# A nanobody against a Burkholderiales DUF615 protein

The target was a DUF615 domain-containing protein from unclassified Burkholderiales, possibly a single domain of it. The site comprised a short loop, its charged helical flanks and a neighboring alanine-rich helix.

Target sequence: MHFPDEKPSKTQRKREMHELQALGESLVALDDEELDRLPIDERLADAVREARGTRSHEGRRRQLQFIGRLMRAVDADALRAALAEIRR

Starting nanobody (VHH, 121 residues): QVQLVESGGGSVQAGGSLRLSCAASGVTLSGFWLGWFRQAPGKQREFVAAINWKGDFAYYADSVKGRFTITRDNAKNTMYLQMDSLKPEDTAVYYCNALPVRTSYGGQNYWGQGTQVTVSS

A model of the two together, with the target as the first chain:
């Protein structure tokens, strides 16, 4: 059984997507050992690594948007808990 | 054909302990992040605990830290949640979750059907 989706308001959905985008962007600062500790799949991990190596402003912006889309499959609470433990 | 089955739920008094198990069939969990989530009536699903595929890094929601311990036994294709010092607010349906590290596993989260935990004051 899948969990039923919550039906947040249009404004709440927008805020959640912005928070997910910001959370995904924060991963770019992590090194490979830190990334290996996160509850993220290979696609998202590879996208983060690519963004880390992208120097042009336009290329990096596109890669960050791609990361934001991939974050929709991520459980944000689990990821935040993992990040908090890594920073200890 | 992939199936995750939780067991070990039940009713206990506050301060008691329970151990949940999540056994998998149709998939080998060794390539998966594993986690526990819970949902109380009328509330959103919340994260409880997770452990990486190597089993060497585990993390917890603040509300359960120090009381709950997640472990995995890849040889038995099973993960566990040891729950100590249970409180009435831990009452919920507990779900196991498996997230593949590699896209070759289909790239899909798998969820169990849930096991009820009830903690009486």
């Amino acid at each position: 059984m899948h969990f039923p989706d919550e039906k947040p308001s249009k404004t709440q959905r927008k805020r959640e997507m912005h928070e997910l985008q910001a959370l995904g962007e924060s991963l770019v600062a992590l090194d490979d050992e830190e990334l290996d500790r996160l509850p993220i799949d290979e696609r998202l991990a590879d996208a983060v690594r690519e963004a880390r190596g992208t120097r042009s402003h336009e290329g990096r912006r596109r890669q960050l948007q791609f990361i934001g889309r991939l974050m929709r499959a991520v459980d944000a609470d689990a990821l935040r808990a993992a990040l908090a433990e890594i920073r200890r | 054909q992939v199936q995750l089955v939780e067991s070990g739920g039940g009713s206990v008094q506050a301060g008691g302990s329970l151990r949940l198990s999540c056994a998998a069939s149709g998939v080998t969990l060794s390539g998966f992040w594993l986690g526990w989530f819970r949902q109380a009536p009328g509330k959103q699903r919340e994260f409880v605990a997770a452990i990486n595929w190597k089993g060497d890094f585990a993390y917890y929601a603040d509300s359960v830290k120090g009381r709950f311990t997640i472990t995995r036994d890849n040889a038995k294709n099973t993960m566990y949640l040891q729950m100590d010092s249970l409180k009435p607010e831990d009452t919920a349906v507990y779900y196991c979750n498996a997230l593949p590290v590699r896209t070759s596993y289909g790239g899909q989260n798998y969820w169990g059907q849930g096991t009820q935990v009830t903690v009486s004051s």

All structures and effects described here came from computation, not measurement. Numbering runs sequentially along each chain and follows no antibody scheme. Every mutation was in the binder, and each candidate was built on the running best and compared with it.

## The helical face and the central loop

The first candidate carried Y59M in CDR2, where the tyrosine lay across target P39, A78, A81, A82 and E85. Introduced into this binder, Y59M was a predicted setback for binding. The variant could not be placed reliably on the target, so its contacts were unknown. The broad ring may have steadied this arrangement better than a flexible methionine. The starting design stayed.

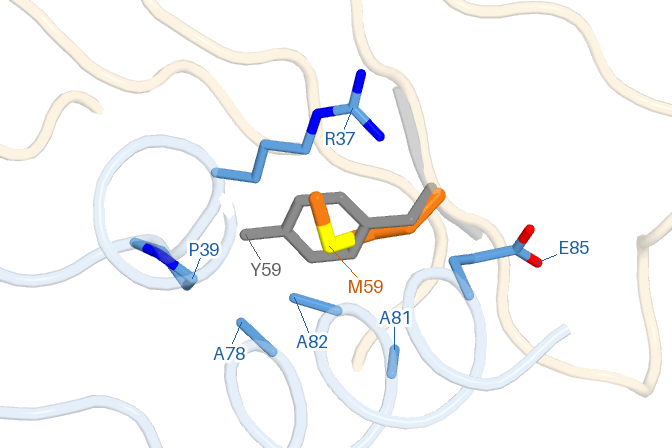
Y59M near target P39, A78, A81, A82 and E85, with the old side chain gray, the new one orange and target residues blue. Only one of the repeated predictions is pictured each time, with dashes for its possible hydrogen bonds; the text counts only contacts that most of the models share.

Next came V101Y in CDR3, where the valine made only a backbone-to-backbone hydrogen bond with target E42. Predicted verdict: a large gain. The tyrosine kept that bond and rested against target D41 and E42. Elsewhere, binder F37 reached target A78, while binder W33 let go of target R37 and the L38 backbone, and binder Y59 left target P39. The ring probably covered surface that valine was too short to reach. V101Y was carried forward.

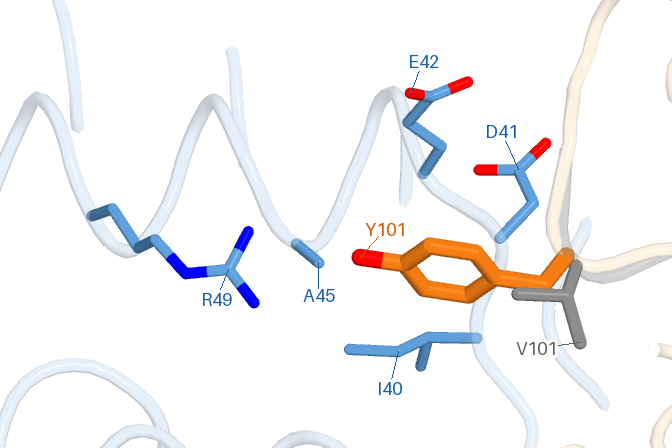
V101Y beside target D41, E42, A45 and R49.

W33H, Y59M and L99F were evaluated together. Binder W33, in CDR1, had touched target L38 and P39; binder Y59, target A82 and E85; and binder L99, in CDR3, target P39 and I40. The result was predicted to be a tighter binder than the running best.

In a different pose, H33 hydrogen-bonded to the target L38 backbone and touched P39. M59 settled among target P39, A78, L79 and A82, and F99 added target D41 to the leucine's contacts. No single mutation could take the credit, but the new pose may have suited a methionine that had hurt on its own. All three entered the running best.

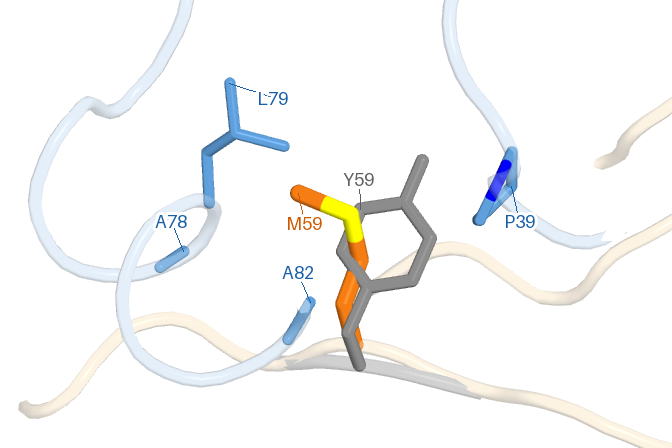
Y59M among target P39, A78, L79 and A82, with the old binder laid onto the new pose.

## The surroundings of target R37 and P39

N52R replaced a CDR2 asparagine that hydrogen-bonded to the target R37 backbone and touched R37 and P39. The mutation was expected to lower affinity sharply. No dependable pose emerged. A long, positive side chain plausibly fitted poorly so close to the target backbone and to another arginine. N52 was retained.

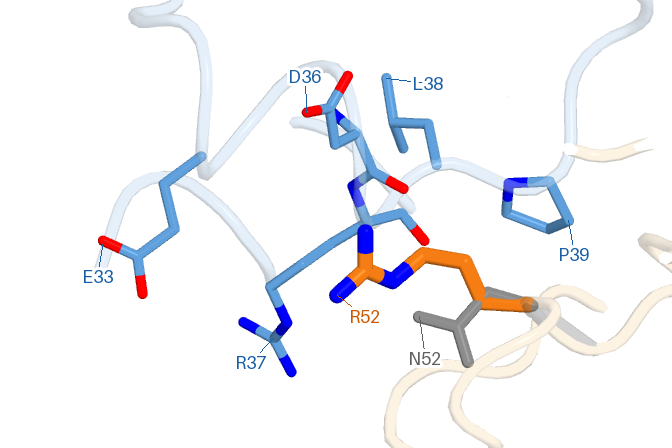
N52R near target D36, R37, L38 and P39, with the variant laid onto the earlier design's pose.

Another candidate combined F57Y, M59I and R102N. In CDR2, F57 had contacted target R37, P39, A82, E85 and I86, and M59 had contacted target P39, A78, L79 and A82. In CDR3, R102 formed a salt bridge with target D36 but sat near the like-charged target R49. Binding-wise, the variant was modelled as severely impaired.

The pose shifted, leaving Y57 on target R37 alone, I59 on target A82, and N102 just grazing target E42. New contacts, including a salt bridge from binder R45 to target D75, apparently could not offset the thinner CDR2 packing, although the individual effects were not separable. The set was dropped.

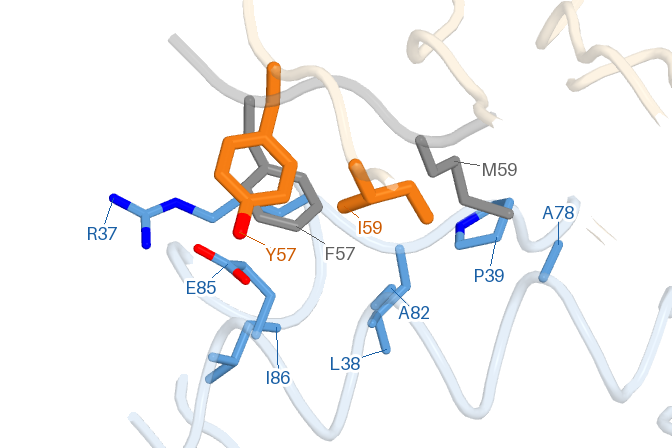
F57Y and M59I with target R37, P39, A78, A82, E85 and I86.

H33V removed the histidine that bonded to the target L38 backbone and leaned on P39. The computed takeaway: binding deteriorated greatly. The variant had no trustworthy placement. Valine has neither a ring to lay against proline nor a side-chain hydrogen-bonding group, and either lack could have mattered. H33 stayed.

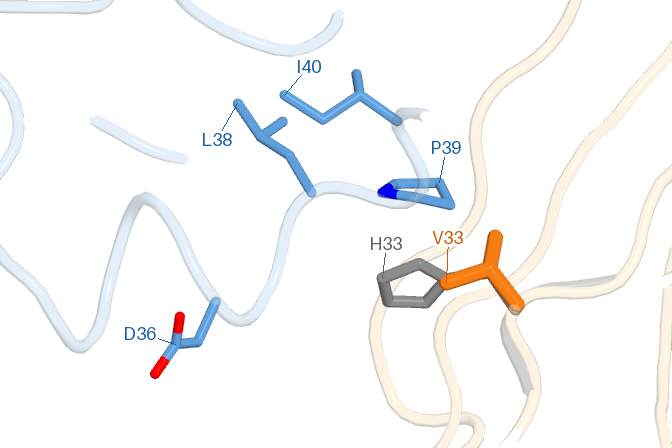
H33V near target L38, P39 and I40, with the variant superposed on the earlier design's pose.

D56N neutralized a CDR2 aspartate that held target R37 through a salt bridge and a backbone hydrogen bond. Introduced into this binder, it was a large predicted improvement. N56 itself made no lasting target contact, but the pose shifted. Binder H33 gained a hydrogen bond to the target I40 backbone, and framework residues F37 and F47 met target D75 and D77, respectively. Binder F47 left target D75, and binder A50 and N52 left target P39.

The local contacts did not explain the gain, though releasing the salt bridge may have let the whole binder sit better. D56N joined the running best.

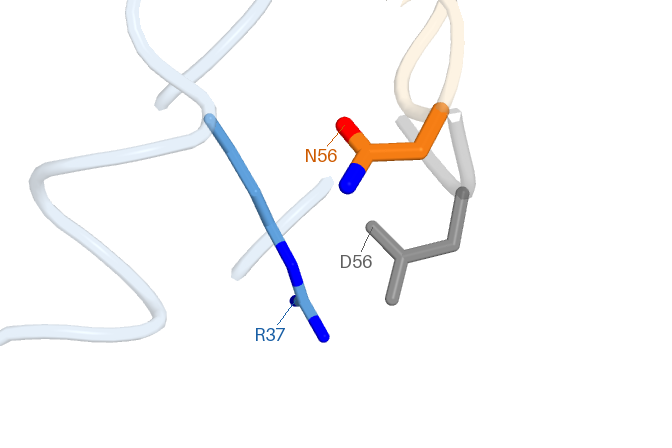
D56N and target R37.

## CDR3 and the aromatic contacts

Y101W enlarged the ring that lay against target D41 and E42, at the position whose backbone bonded to E42. Predicted verdict: neutral. Tryptophan preserved these contacts and reached target A45, while binder N52 lost a hydrogen bond to the target D36 backbone. Either aromatic side chain seemed sufficient to cover this patch, and the running best kept Y101.

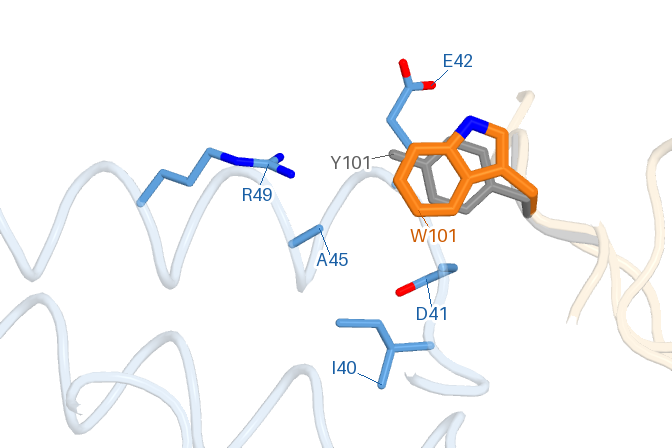
Y101W beside target D41, E42 and A45.

F57Y was then evaluated alone, adding a hydroxyl to the ring that sat among target R37, A82, E85 and I86. The result was predicted to be a far looser binder than the running best. Y57 still touched target R37, A82 and E85 and hydrogen-bonded to the backbones of A82 and I86, but no longer packed against I86. Stripping water from a hydroxyl in this partly nonpolar spot may have cost more than the new bonds returned. F57 was kept.

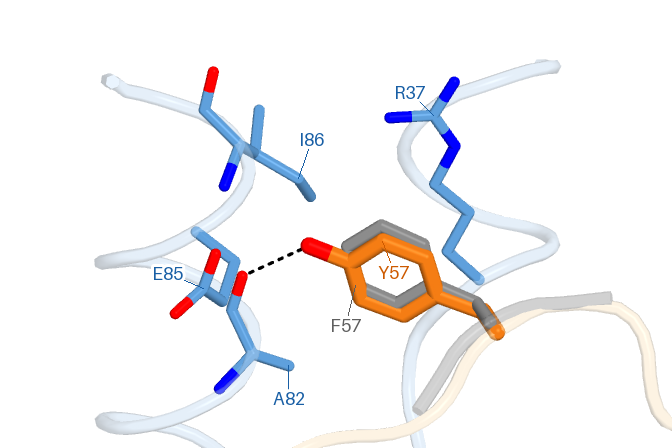
F57Y among target R37, A82, E85 and I86.

P100V changed a CDR3 proline that only brushed target D41. The mutation was expected to reduce affinity greatly, and no reliable complex was obtained. Because proline restricts the backbone, its likely role was to shape the loop for its binder neighbors F99 and Y101. The proline remained.

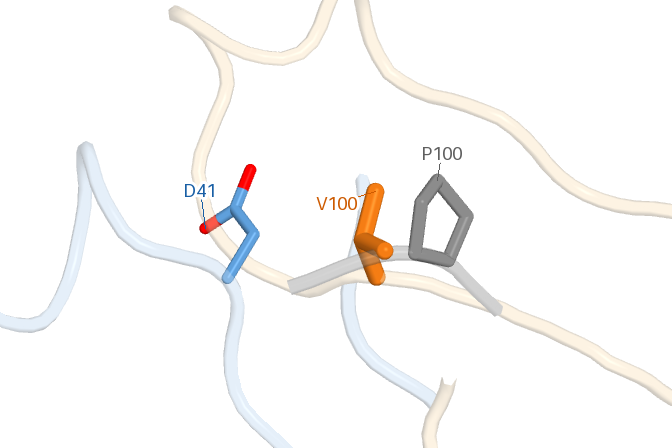
P100V near target D41, with the variant overlaid on the earlier design's pose.

F99L, Y101V and R102T altered CDR3 together. F99 had touched target I40, D41 and A73, Y101 had covered target D41 and E42, and R102 now formed its salt bridge with target E42. In terms of predicted binding, the variant was heavily impaired.

L99 reached only target I40, V101 kept only the backbone bond to target E42, and T102 touched that glutamate without pairing charges. Binder H33 and T103 gained contacts with target I40 and E42, respectively. Losing both rings was a plausible cause, consistent with the earlier V101Y result, but each mutation's share was unknown. None was kept.

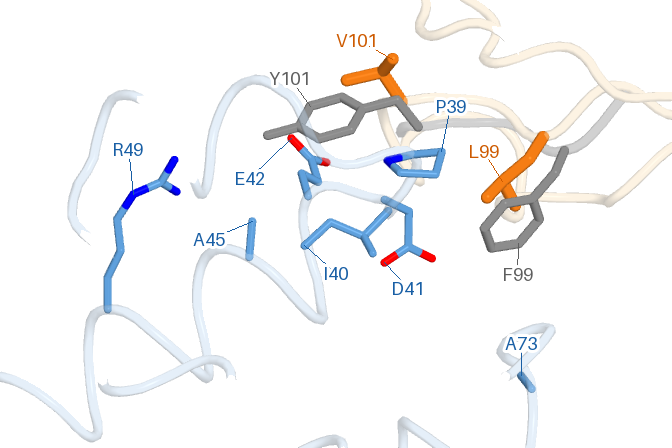
Y101V and F99L with target I40, D41, E42 and A73.

Y101K put a positive charge in place of the ring covering target D41 and E42. The takeaway from the prediction: binding deteriorated. Lysine retained the backbone bond to target E42 but formed no salt bridge with either acid, and the ring's packing disappeared. Binder N52 also lost contacts with target D36 and R37. This position appeared to reward a broad surface over an opposite charge, and Y101 stayed.

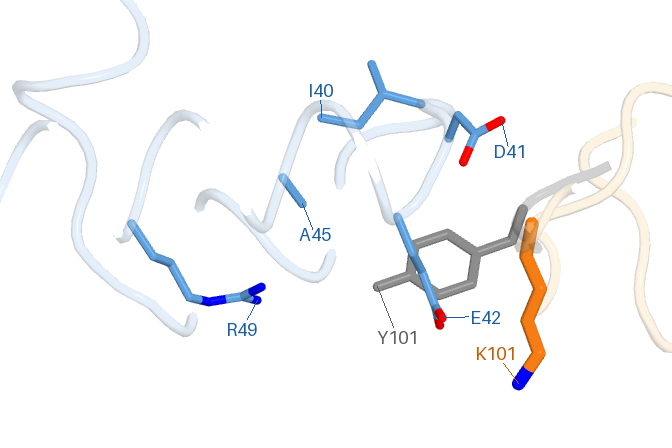
Y101K beside target D41, E42, A45 and R49.

F57I exchanged the ring touching target R37, A82, E85 and I86 for a branched aliphatic chain. In this binder, it was a major predicted setback, and the pose was too uncertain to read. Taken with F57Y, this suggested that the position needed both the reach of a flat ring and a nonpolar tip. The running best was unchanged.

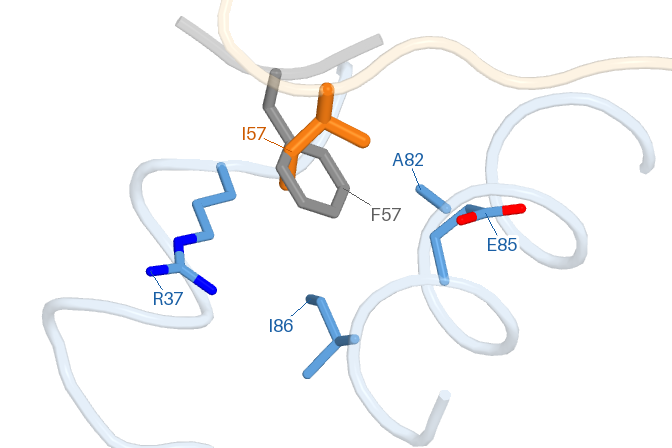
F57I with target R37, A82, E85 and I86.

## The flanks of target P39

H33Y replaced the histidine that, in the current pose, touched target P39 and hydrogen-bonded to the I40 backbone. Computed verdict: a large loss. Tyrosine lay against target L38 and P39 without that bond, and binder N52 lost its bond to the target R37 backbone. Since valine had also fared badly, histidine probably offered a useful pairing of a compact ring and a nitrogen placed to meet the loop backbone. H33 was retained.

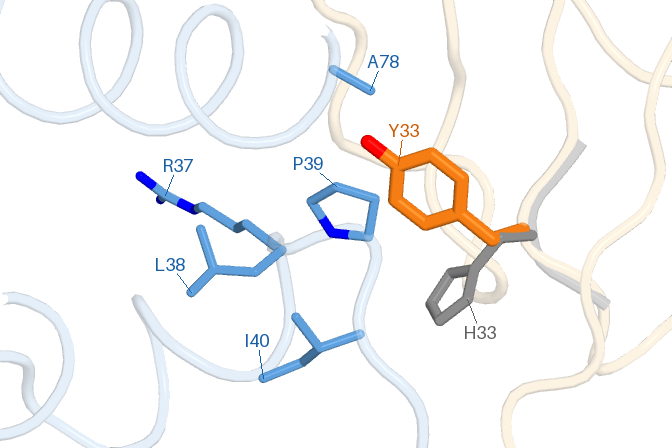
H33Y next to target L38, P39 and I40.

Under evaluation next was M59Y, which restored the starting residue where methionine touched target P39, A81 and A82. The candidate was predicted to bind more loosely than the running best. Tyrosine added target A78 and E85, but binder F47 left target D77, binder N52 lost its bond to the target R37 backbone, and binder T103 left target R43.

The opposite swap had hurt the starting design, so the preference here seemed to depend on the surrounding residues and pose. In this setting the rigid ring may have displaced other contacts. M59 stayed.

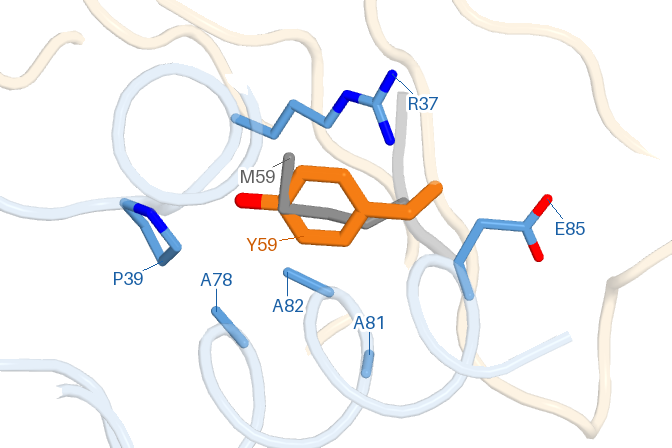
M59Y against target P39, A78, A81, A82 and E85.

## The charged rim

T103R lengthened a CDR3 residue that rested on target R43. The mutation was expected to leave affinity essentially intact. R103 found no steady partner, binder R102 added packing with target E42, and binder N52 lost its bond to the target D36 backbone. The threonine contact was probably dispensable, and the arginine may have turned toward solvent. It was not adopted.

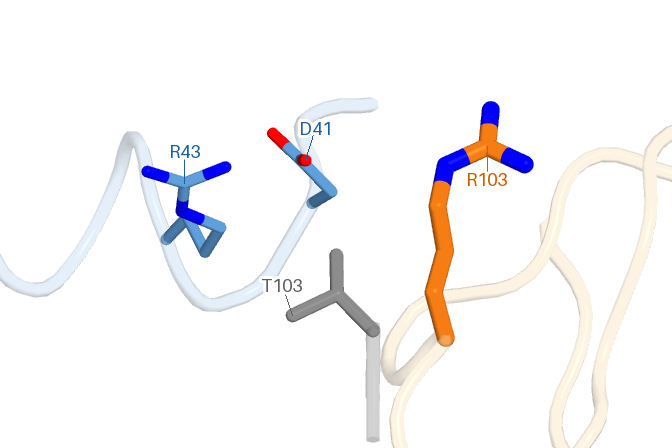
T103R near target D41 and R43.

R102N, this time alone, removed the arginine that paired with target E42. Binding-wise, the variant was modelled as about unchanged. N102 scarcely reached target E42, and binder T103 lost touch with target R43. The salt bridge apparently contributed little, as is common where water competes for the charges. The running best kept R102.

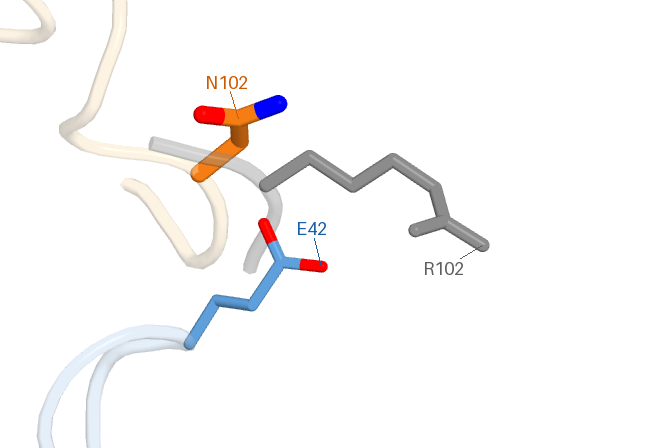
R102N and target E42.

N52W, K54N and T103Y came as a set. N52 had touched target R37 and bonded to the backbones of D36 and R37, its CDR2 neighbor K54 had formed a salt bridge with target D36, and T103 had touched target R43. The predicted takeaway: binding deteriorated sharply. No convincing pose was found. Crowding at binder position 52 would fit the N52R result, but the loss of the K54 charge could not be excluded as a cause. The set was discarded.

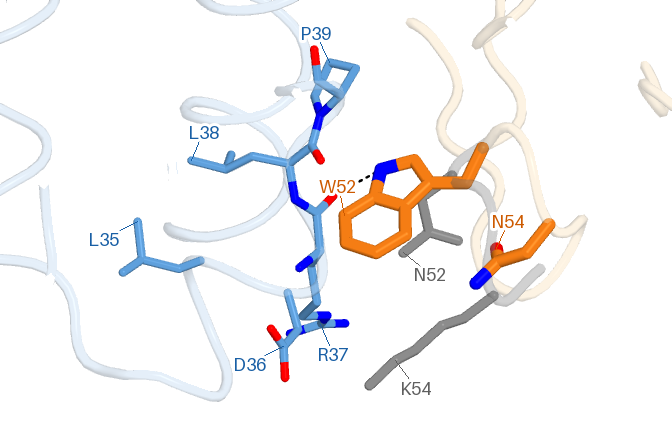
N52W and K54N near target D36, R37 and P39, with the variant laid onto the earlier design's pose.

T103Y by itself replaced the threonine resting on target R43. Introduced into this binder, it was a neutral change for predicted binding. Tyrosine touched the same arginine, again suggesting a tolerant position and pointing to the CDR2 mutations as the likelier source of the preceding loss. T103 remained.

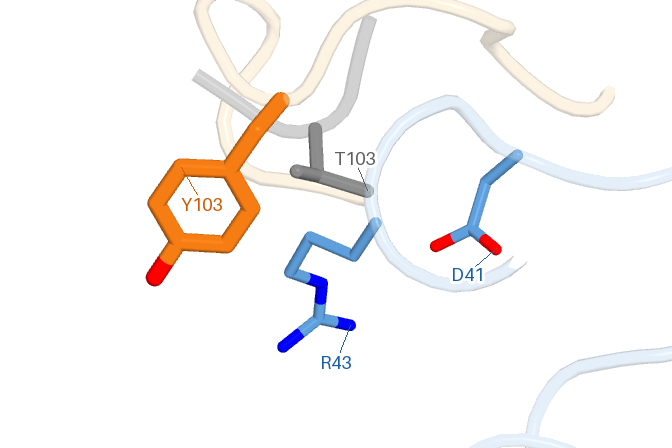
T103Y near target D41 and R43.

## The whole interface

The best design overall was the one reached with D56N, carrying W33H, D56N, Y59M, L99F and V101Y. It was predicted to bind far better than the start, and its interface was modelled with confidence.

Final sequence: QVQLVESGGGSVQAGGSLRLSCAASGVTLSGFHLGWFRQAPGKQREFVAAINWKGNFAMYADSVKGRFTITRDNAKNTMYLQMDSLKPEDTAVYYCNAFPYRTSYGGQNYWGQGTQVTVSS

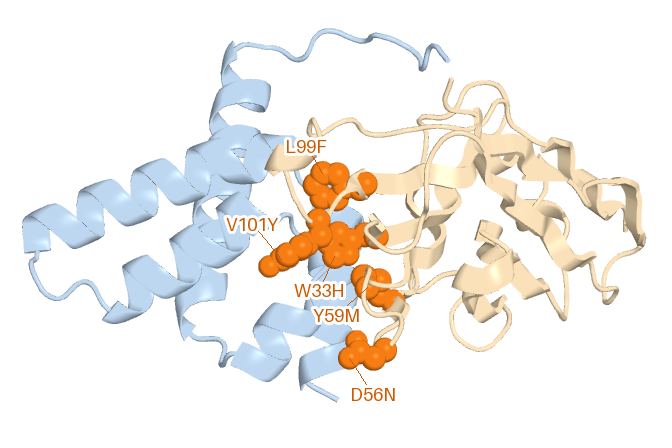
The final complex, with the target pale blue, the binder pale orange and the side chains that differ from the start as orange spheres.

The predictions favored a binder that hydrogen-bonded to the target backbone between D36 and E42 and covered the adjacent surface with rings. Binder position 33 did best with histidine against target P39 and I40, and position 52 with a small, polar asparagine at target D36 and R37. Position 101 called for tyrosine or tryptophan over target D41 and E42, with proline preceding it. F99 extended this coverage, although its benefit was never isolated.

On the helical face, the predictions favored phenylalanine at binder position 57 and, in the final setting, methionine at 59. Framework residues F37, R45 and F47 met the target stretch from D75 to A81, and binder K65 paired with target E85, but none of these was varied.

Opposite charges were a poor guide. Neutral asparagine was preferred to a salt-bridging aspartate at binder position 56, the R102 salt bridge was dispensable, and position 103 tolerated both arginine and tyrosine. The choices the predictions argued against were valine or tyrosine at binder position 33, bulk at 52, tyrosine or isoleucine at 57, valine at 100, and giving up the ring at 101.